Researcher: This site mixes exposed nonpolar side chains, methionines and a valine among them, with arginines, lysines and small polar groups. How does a binder cover the greasy parts while satisfying their polar neighbours? The target is an HPr family phosphocarrier from Bacillota, and the binder is a nanobody, numbered sequentially along its chain.

Target: MIVRELEVLNELGFHSRVACRITRSAGEFQSSVHVKKNGQSFDLKNVTGVMMANAKHGDVVTVEIEGPDEEAAAAAMEKLFAEKFGER

Starting nanobody: QVQLQESGGGLVQAGGSLRLSCAASGSLSSILATGWYRQAPGKQRELVAHSFLGIFANYADSVKGRFTISRDNAKNTVYLQMNSLKPEDTAVYYCNAETLRPGDTLDEYWGQGTQVTVSS

In silico complex, binder last:
């Protein structure tokens, strides 16, 4: 299992278009991908899970990745967050 | 399936307020998310307010504290309350609604837009 602390850098945070981009990226991997926030776990492989995390601009979220391709999945999530989900 | 019709735009002085309405042809309870976008002349359309299931709302920094998205499911209507308006808020405002199909595919629906003009 890989654990990453990732900052939400885009102005509008986790809204519907961002949720779709996250689920598309996470869905490419066999590993599970979850955000932990306020003692709850949210699956980043579905749009509702991403939206329920309700991450805002400036939030630092804990992303947990576990599975056979977990290193590649973690790298993909790090890149996606760093690129502001393509919103620049 | 979902048709959206905006109203409430117009000319207003700086510091004034407007409330935009967006009437939906389908039940809002089946809609995952609603939003308001705006497009000023020569600029790209930008998201200014987004609401997920009426539970969470997100705002662009330029409108935080001044704009409020809300909905009335009984009237099948989404609102954007715009306070402390500035000339830079001048734009065509579009209502957006999104439904989620199986497989996490979003269907998006758009209104025709309503003009908001803020004079200095």
């Amino acid at each position: 299992m890989i654990v990453r602390e990732l900052e939400v850098l885009n102005e509008l945070g986790f809204h519907s278009r961002v949720a779709c981009r996250i689920t598309r990226s996470a869905g490419e991997f066999q590993s599970s991908v979850h955000v932990k926030k306020n003692g709850q776990s949210f699956d980043l492989k579905n749009v509702t899970g991403v939206m329920m995390a309700n991450a805002k601009h400036g939030d630092v979220v804990t992303v947990e990745i576990e599975g056979p391709d977990e290193e590649a999945a973690a790298a993909a999530m790090e890149k996606l967050f760093a690129e502001k989900f393509g919103e620049r | 399936q979902v048709q959206l019709q905006e109203s409430g735009g117009g000319l207003v002085q700086a510091g004034g307020s407007l409330r935009l309405s967006c009437a939906a042809s389908g039940s809002l309870s089946s809609i995952l998310a609603t939003g308001w976008y705006r497009q000023a002349p020569g600029k790209q359309r930008e998201l200014v307010a987004h609401s997920f299931l009426g539970i969470f709302a997100n705002y662009a920094d330029s409108v935080k504290g001044r704009f409020t998205i809300s909905r009335d499911n009984a009237k099948n209507t989404v609102y954007l309350q715009m306070n402390s308006l500035k000339p830079e808020d001048t734009a065509v405002y579009y209502c957006n609604a999104e439904t989620l199909r199986p497989g996490d595919t979003l269907d998006e629906y758009w209104g025709q837009g309503t003009q908001v003009t803020v004079s200095s």

Modeller: Every structure and effect here is computed, judged at the interface of a predicted complex, and none is measured. Mutations are always in the nanobody, and the starting design is the first running best.

Researcher: The first variant changes phenylalanine 56 to histidine and asparagine 58 to glutamine, in CDR2. Phe56 rests on the target's Met52 and Asn54, while Asn58 hydrogen-bonds to its Lys56 and Leu12 backbone. What happens?

Modeller: Predicted binding is about level, so neither mutation is kept. His56 leaves Met52 but hydrogen-bonds to Asn54. Gln58 lies against Leu12 and bonds instead to the target's Asn54 and Ala55 backbone, while the binder's Ile55 picks up Met52. Gains and losses seem to cancel.

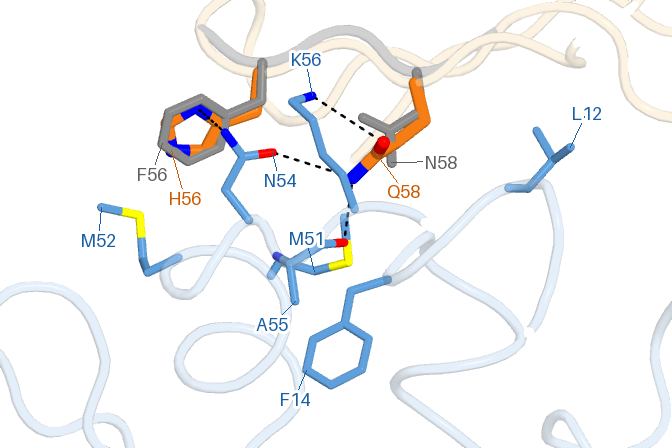
Phenylalanine 56 to histidine and asparagine 58 to glutamine near the target's Leu12, Met52, Asn54 and Lys56, with old side chains gray, new ones orange and target residues blue. Throughout, dashed lines are the polar contacts of just the one model drawn; a bond that most other predictions lack is treated as absent in the text.

Researcher: What about phenylalanine 56 to threonine with alanine 57 to aspartate? Ala57 bonds through its backbone to the target's Lys56.

Modeller: That is a poorer predicted binder. Asp57 keeps the backbone bond, but Thr56 reaches only Asn54. Uncovering the target's Met52 is a plausible cost, though the aspartate may contribute.

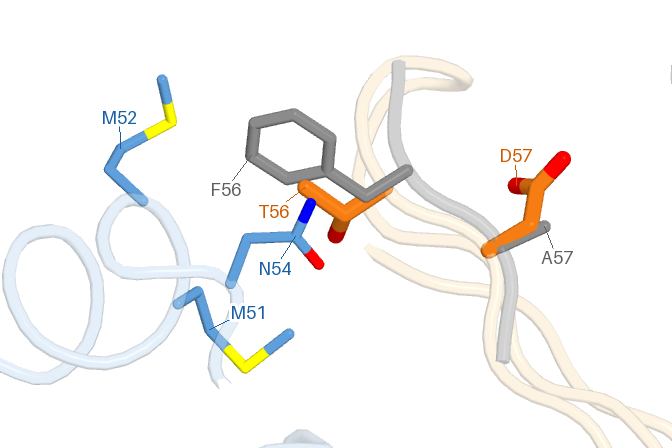
Phenylalanine 56 to threonine and alanine 57 to aspartate, with the target's Met51, Met52 and Asn54.

Researcher: And phenylalanine 56 to tyrosine with tyrosine 59 to lysine? Tyr59, also in CDR2, only grazes the target's Glu11 and Leu12.

Modeller: This too is a poorer predicted binder. Tyr56 still meets Met52 and Asn54, and Lys59 grazes the same residues as before, so the contacts offer no explanation.

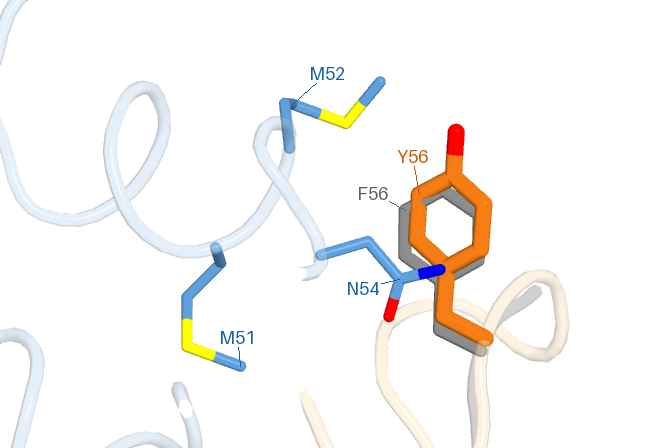
Phenylalanine 56 to tyrosine beside the target's Met51, Met52 and Asn54.

Researcher: How does phenylalanine 56 to tyrosine fare alone?

Modeller: It is an equally good predicted binder, near enough, and the running best stands. The ring keeps both target partners, and the hydroxyl appears tolerated. That points to Lys59 as the previous variant's liability.

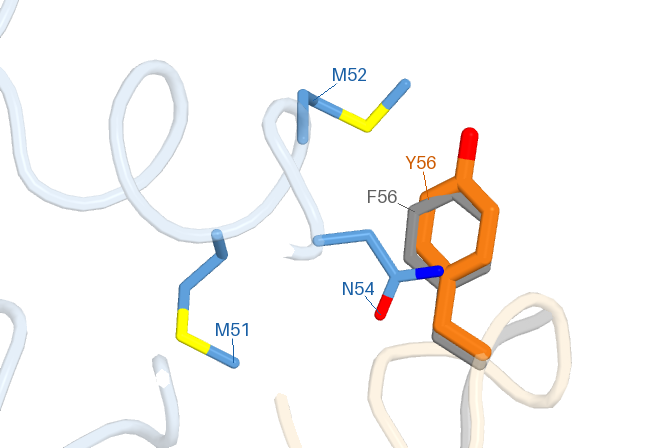
Phenylalanine 56 to tyrosine as a single mutation, with the target's Met51, Met52 and Asn54.

Researcher: In CDR3, Leu106 lies against Ser16 and Cys20 on a target helix. What does leucine 106 to threonine do?

Modeller: It gives a far poorer predicted binder, with no dependable docking arrangement. Threonine is shorter, more polar and branched next to the backbone, so it probably cannot cover that helix face as leucine does.

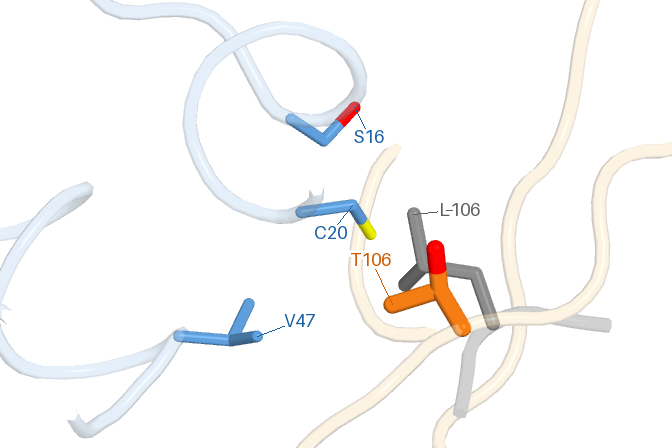
Leucine 106 to threonine, with the target's Ser16, Cys20 and Val47.

Researcher: Take leucine 100 to glutamate with leucine 106 to glycine. Leu100, also in CDR3, touches the target's Val47.

Modeller: Again the result is a much poorer predicted binder whose placement is uncertain. A charge replaces one nonpolar contact and the other side chain disappears; either could be responsible.

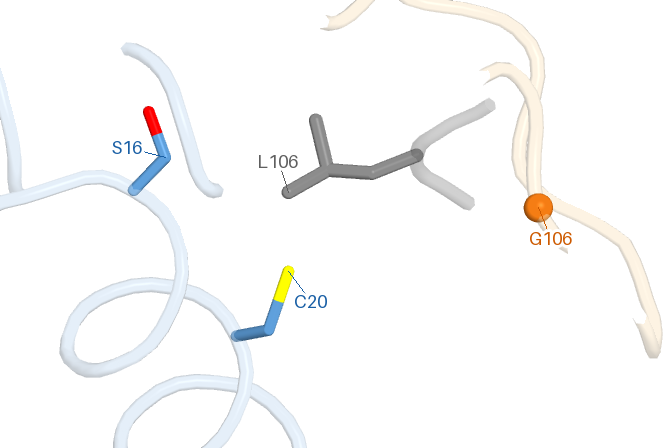
Leucine 106 to glycine by the target's Ser16 and Cys20, overlaid on the earlier design's pose.

Researcher: What of leucine 32 to valine and aspartate 104 to leucine? Leu32, in CDR1, brushes the target's Val47 and Thr48. Asp104, in CDR3, sits against Val47 and hydrogen-bonds to its backbone.

Modeller: The pair makes a poorer predicted binder. Val32 has no consistent contact. Leu104 meets the target's Thr23 and Val47 and bonds through its own backbone to Arg24, but the bond to Val47 is gone. That loss or the shorter residue at 32 may outweigh the additions.

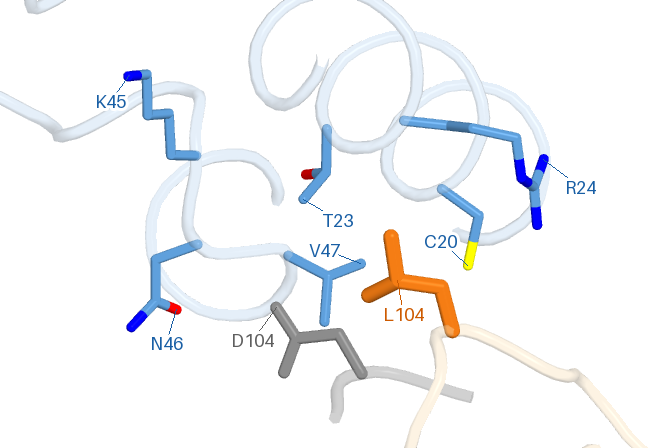
Aspartate 104 to leucine among the target's Thr23, Arg24, Lys45 and Val47.

Researcher: Suppose both CDR3 residues on the target's Val47 change: leucine 100 to glutamine and aspartate 104 to serine.

Modeller: That variant is a far poorer predicted binder and cannot be placed reliably. Glutamine is a less natural partner for valine, and serine may be too short to reach its backbone, but their effects cannot be separated.

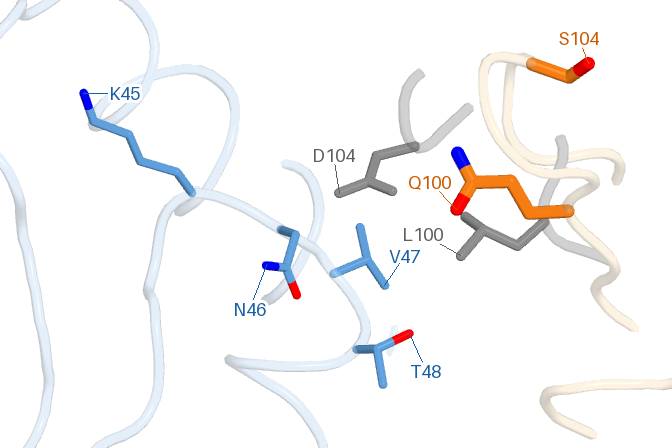
Leucine 100 to glutamine and aspartate 104 to serine by the target's Lys45, Val47 and Thr48, overlaid on the earlier design's pose.

Researcher: And phenylalanine 56 to tyrosine with leucine 106 to serine, altering the contacts at the target's Met52 and Cys20?

Modeller: A much poorer predicted binder results, without a trustworthy pose. Since Tyr56 alone is neutral, the small, polar Ser106 is the likely cause.

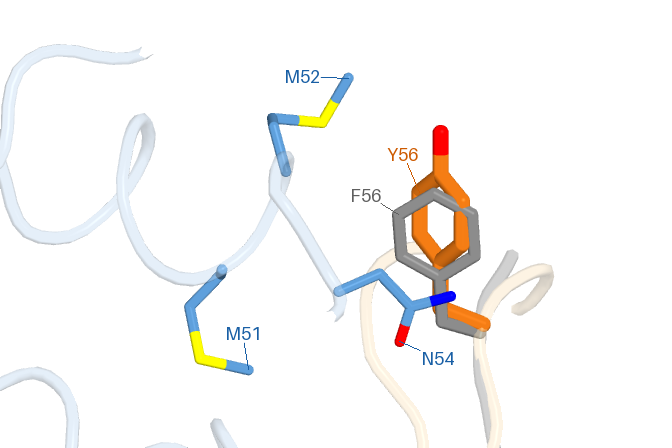
Phenylalanine 56 to tyrosine, shown with the target's Met51, Met52 and Asn54.

Researcher: What about leucine 106 to valine, over the target's Ser16 and Cys20?

Modeller: It is a poorer predicted binder, though less severely than with threonine. Val106 retains Cys20 but loses Ser16. As valine and threonine have similar shapes, nonpolar character seems to help here, with leucine's reach adding more.

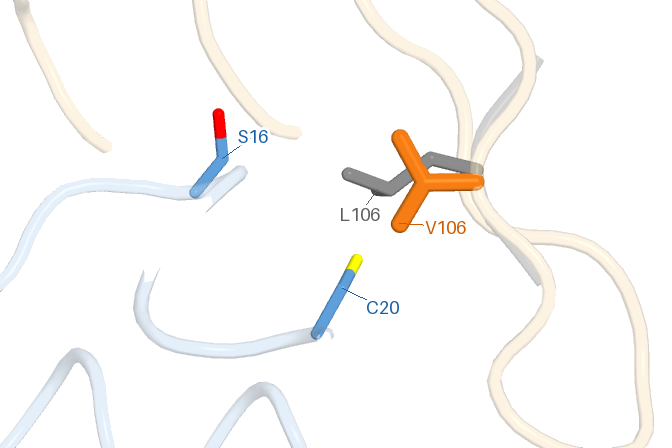
Leucine 106 to valine next to the target's Ser16 and Cys20.

Researcher: How about leucine 100 to tyrosine, at the target's Val47, together with leucine 106 to asparagine?

Modeller: This is a far poorer predicted binder, with no convincing bound arrangement. Asparagine resembles leucine in outline but is polar, which fits the pattern at 106. Tyrosine's own effect remains unknown.

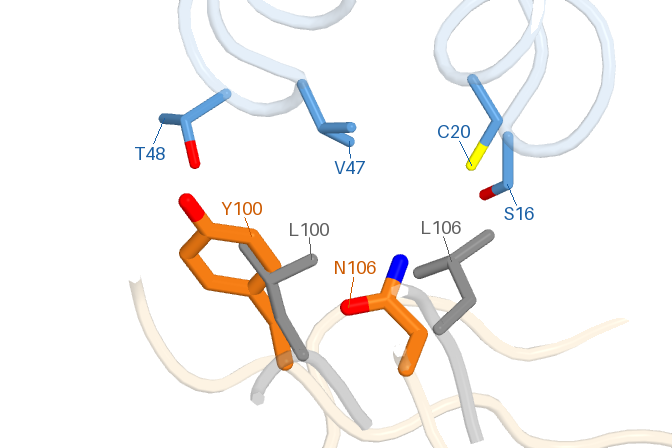
Leucine 100 to tyrosine and leucine 106 to asparagine near the target's Ser16, Cys20 and Val47, overlaid on the earlier design's pose.

Researcher: In CDR2, consider histidine 50 to aspartate with phenylalanine 56 to leucine. His50 leans on the target's His15 and Ser16 and hydrogen-bonds to the serine.

Modeller: The variant is a much poorer predicted binder, and its docking is unresolved. Removing two interface rings and introducing a charge could each do harm.

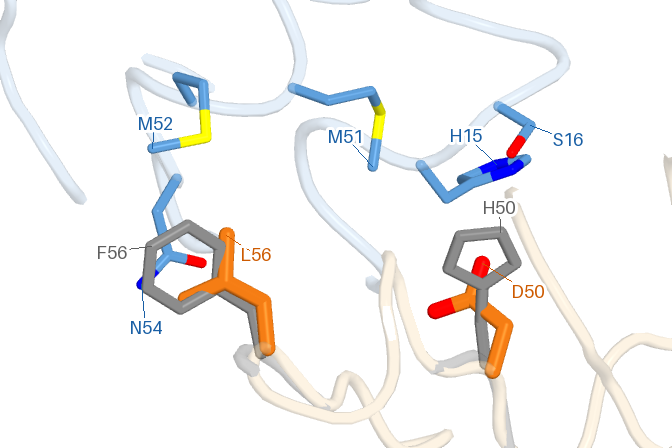
Histidine 50 to aspartate and phenylalanine 56 to leucine with the target's His15, Ser16, Met52 and Asn54, overlaid on the earlier design's pose.

Researcher: What about aspartate 104 to asparagine and glutamate 108 to aspartate, in CDR3? Asp104 bonds to the target's Val47 backbone, while Glu108 hardly reaches its Arg17.

Modeller: This is a better predicted binder and becomes the running best. Asn104 hydrogen-bonds to the target's backbone at both Lys45 and Val47 and lies against Thr23 and Val47. Asp108 forms a salt bridge with Arg17, as does the binder's Glu98 in this model. An amide can donate hydrogen bonds as well as accept them, and the shorter acid may align better with the arginine. Either mutation could supply the gain.

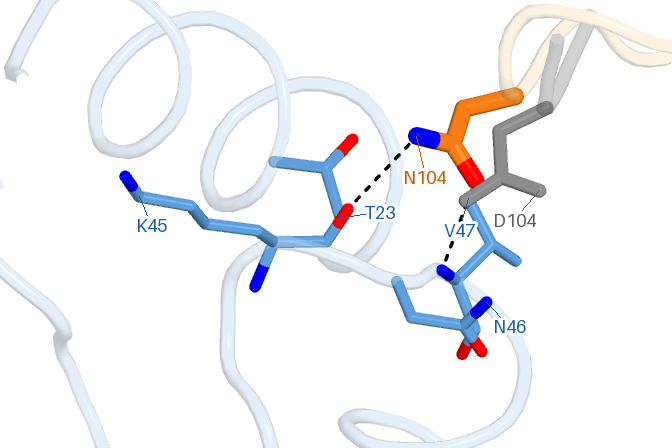
Aspartate 104 to asparagine beside the target's Thr23, Lys45, Asn46 and Val47.

Researcher: From there, take isoleucine 31 to leucine in CDR1 and threonine 105 to tyrosine in CDR3. Neither old residue contacts the target consistently.

Modeller: The result is a better predicted binder, and both mutations carry forward. Leu31 stays off the interface, while Tyr105 settles against the target's Arg24. Aromatic rings pair well with arginine's flat, charged end, so tyrosine is the likelier contributor, although it is not isolated.

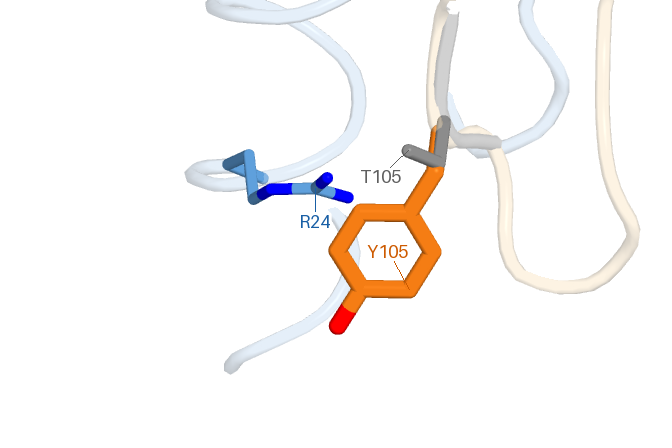
Threonine 105 to tyrosine with the target's Arg24.

Researcher: And phenylalanine 56 to valine with tyrosine 59 to isoleucine? Phe56 still covers the target's Met52 and Asn54, and Tyr59 skims its Glu11 and Leu12.

Modeller: That is a far poorer predicted binder. Val56 loses Met52, and Ile59 makes no lasting contact. The binder's Asn58 releases Leu12, and its Asp61 loses a backbone bond to Glu11. New contacts, from the binder's Phe52 to Thr48 and Leu106 to Arg17, do not compensate. The CDR2 side of the interface seems to shift.

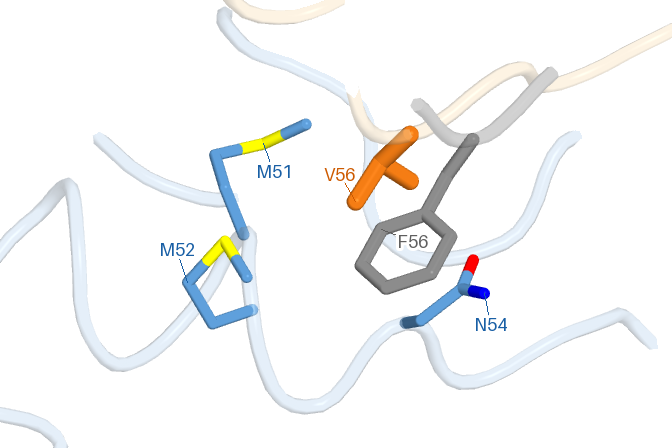
Phenylalanine 56 to valine near the target's Met51, Met52 and Asn54.

Researcher: What does leucine 32 to phenylalanine do? In the running best, Leu32 lightly touches the target's Ser16, Val47 and Thr48.

Modeller: It yields a better predicted binder, the new running best. Phe32 presses against all of those and also reaches the target's Met51. The larger ring probably fills space that leucine leaves open, and this mutation earns the credit alone.

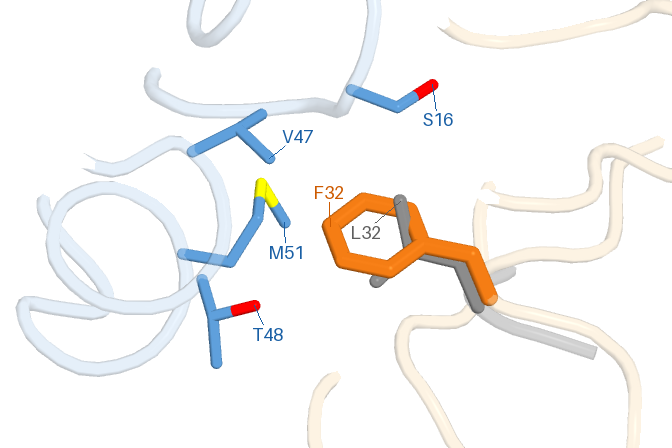
Leucine 32 to phenylalanine among the target's Ser16, Val47, Thr48 and Met51.

Researcher: What about phenylalanine 56 to leucine and leucine 106 to isoleucine, at the target's Met52 and Asn54 and its Ser16 and Cys20, respectively?

Modeller: Together they give a much poorer predicted binder. Both new residues keep the old partners, and Ile106 adds the target's Arg17. However, the binder's Phe32 loses Thr48 and Met51, and its Asn58 no longer bonds to Lys56. Changed side-chain shapes may reseat the nanobody, though which mutation does so is unclear.

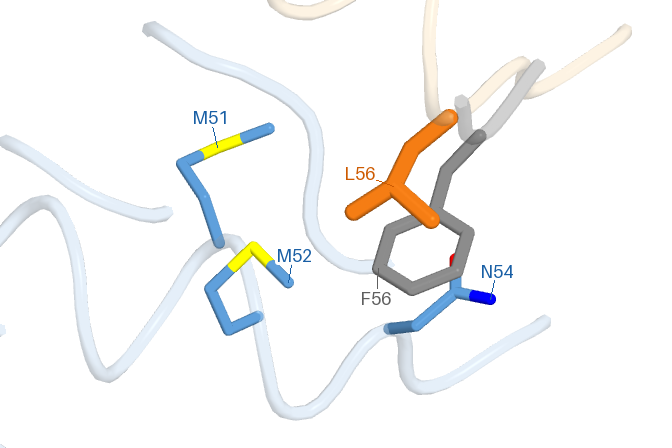
Phenylalanine 56 to leucine alongside the target's Met51, Met52 and Asn54.

Researcher: Which design is best overall?

Modeller: The one with Leu31, Phe32, Asn104, Tyr105 and Asp108. It is a far better predicted binder than the start, with a confidently modelled interface.

Final nanobody: QVQLQESGGGLVQAGGSLRLSCAASGSLSSLFATGWYRQAPGKQRELVAHSFLGIFANYADSVKGRFTISRDNAKNTVYLQMNSLKPEDTAVYYCNAETLRPGNYLDDYWGQGTQVTVSS

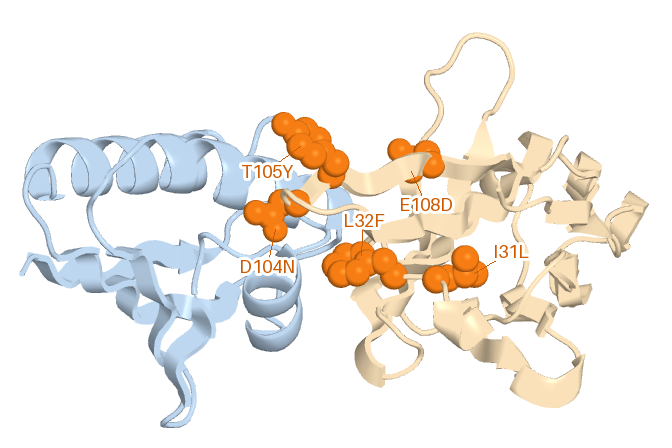
The whole final complex, with the target pale blue, the binder pale orange and side chains that differ from the start as orange spheres.

Researcher: So what does this target want from a binder?

Modeller: The predictions favor well-fitted nonpolar side chains on its helices: leucine at binder position 106 over Ser16 and Cys20, phenylalanine at 32 reaching Val47 and Met51, and phenylalanine or tyrosine at 56 over Met52. Around these, they favor an amide at 104 for the target's backbone, an acid placed to meet Arg17 and an aromatic ring against Arg24, though these arrive in paired mutations. The binder's His50, Asn58 and Leu100, also changed only in pairs, look worth keeping, as does its Tyr59 despite scant contact. The predictions argue against small or polar residues at 106, against removing the ring at 56, and against assuming that one hydrophobic side chain can stand in for another.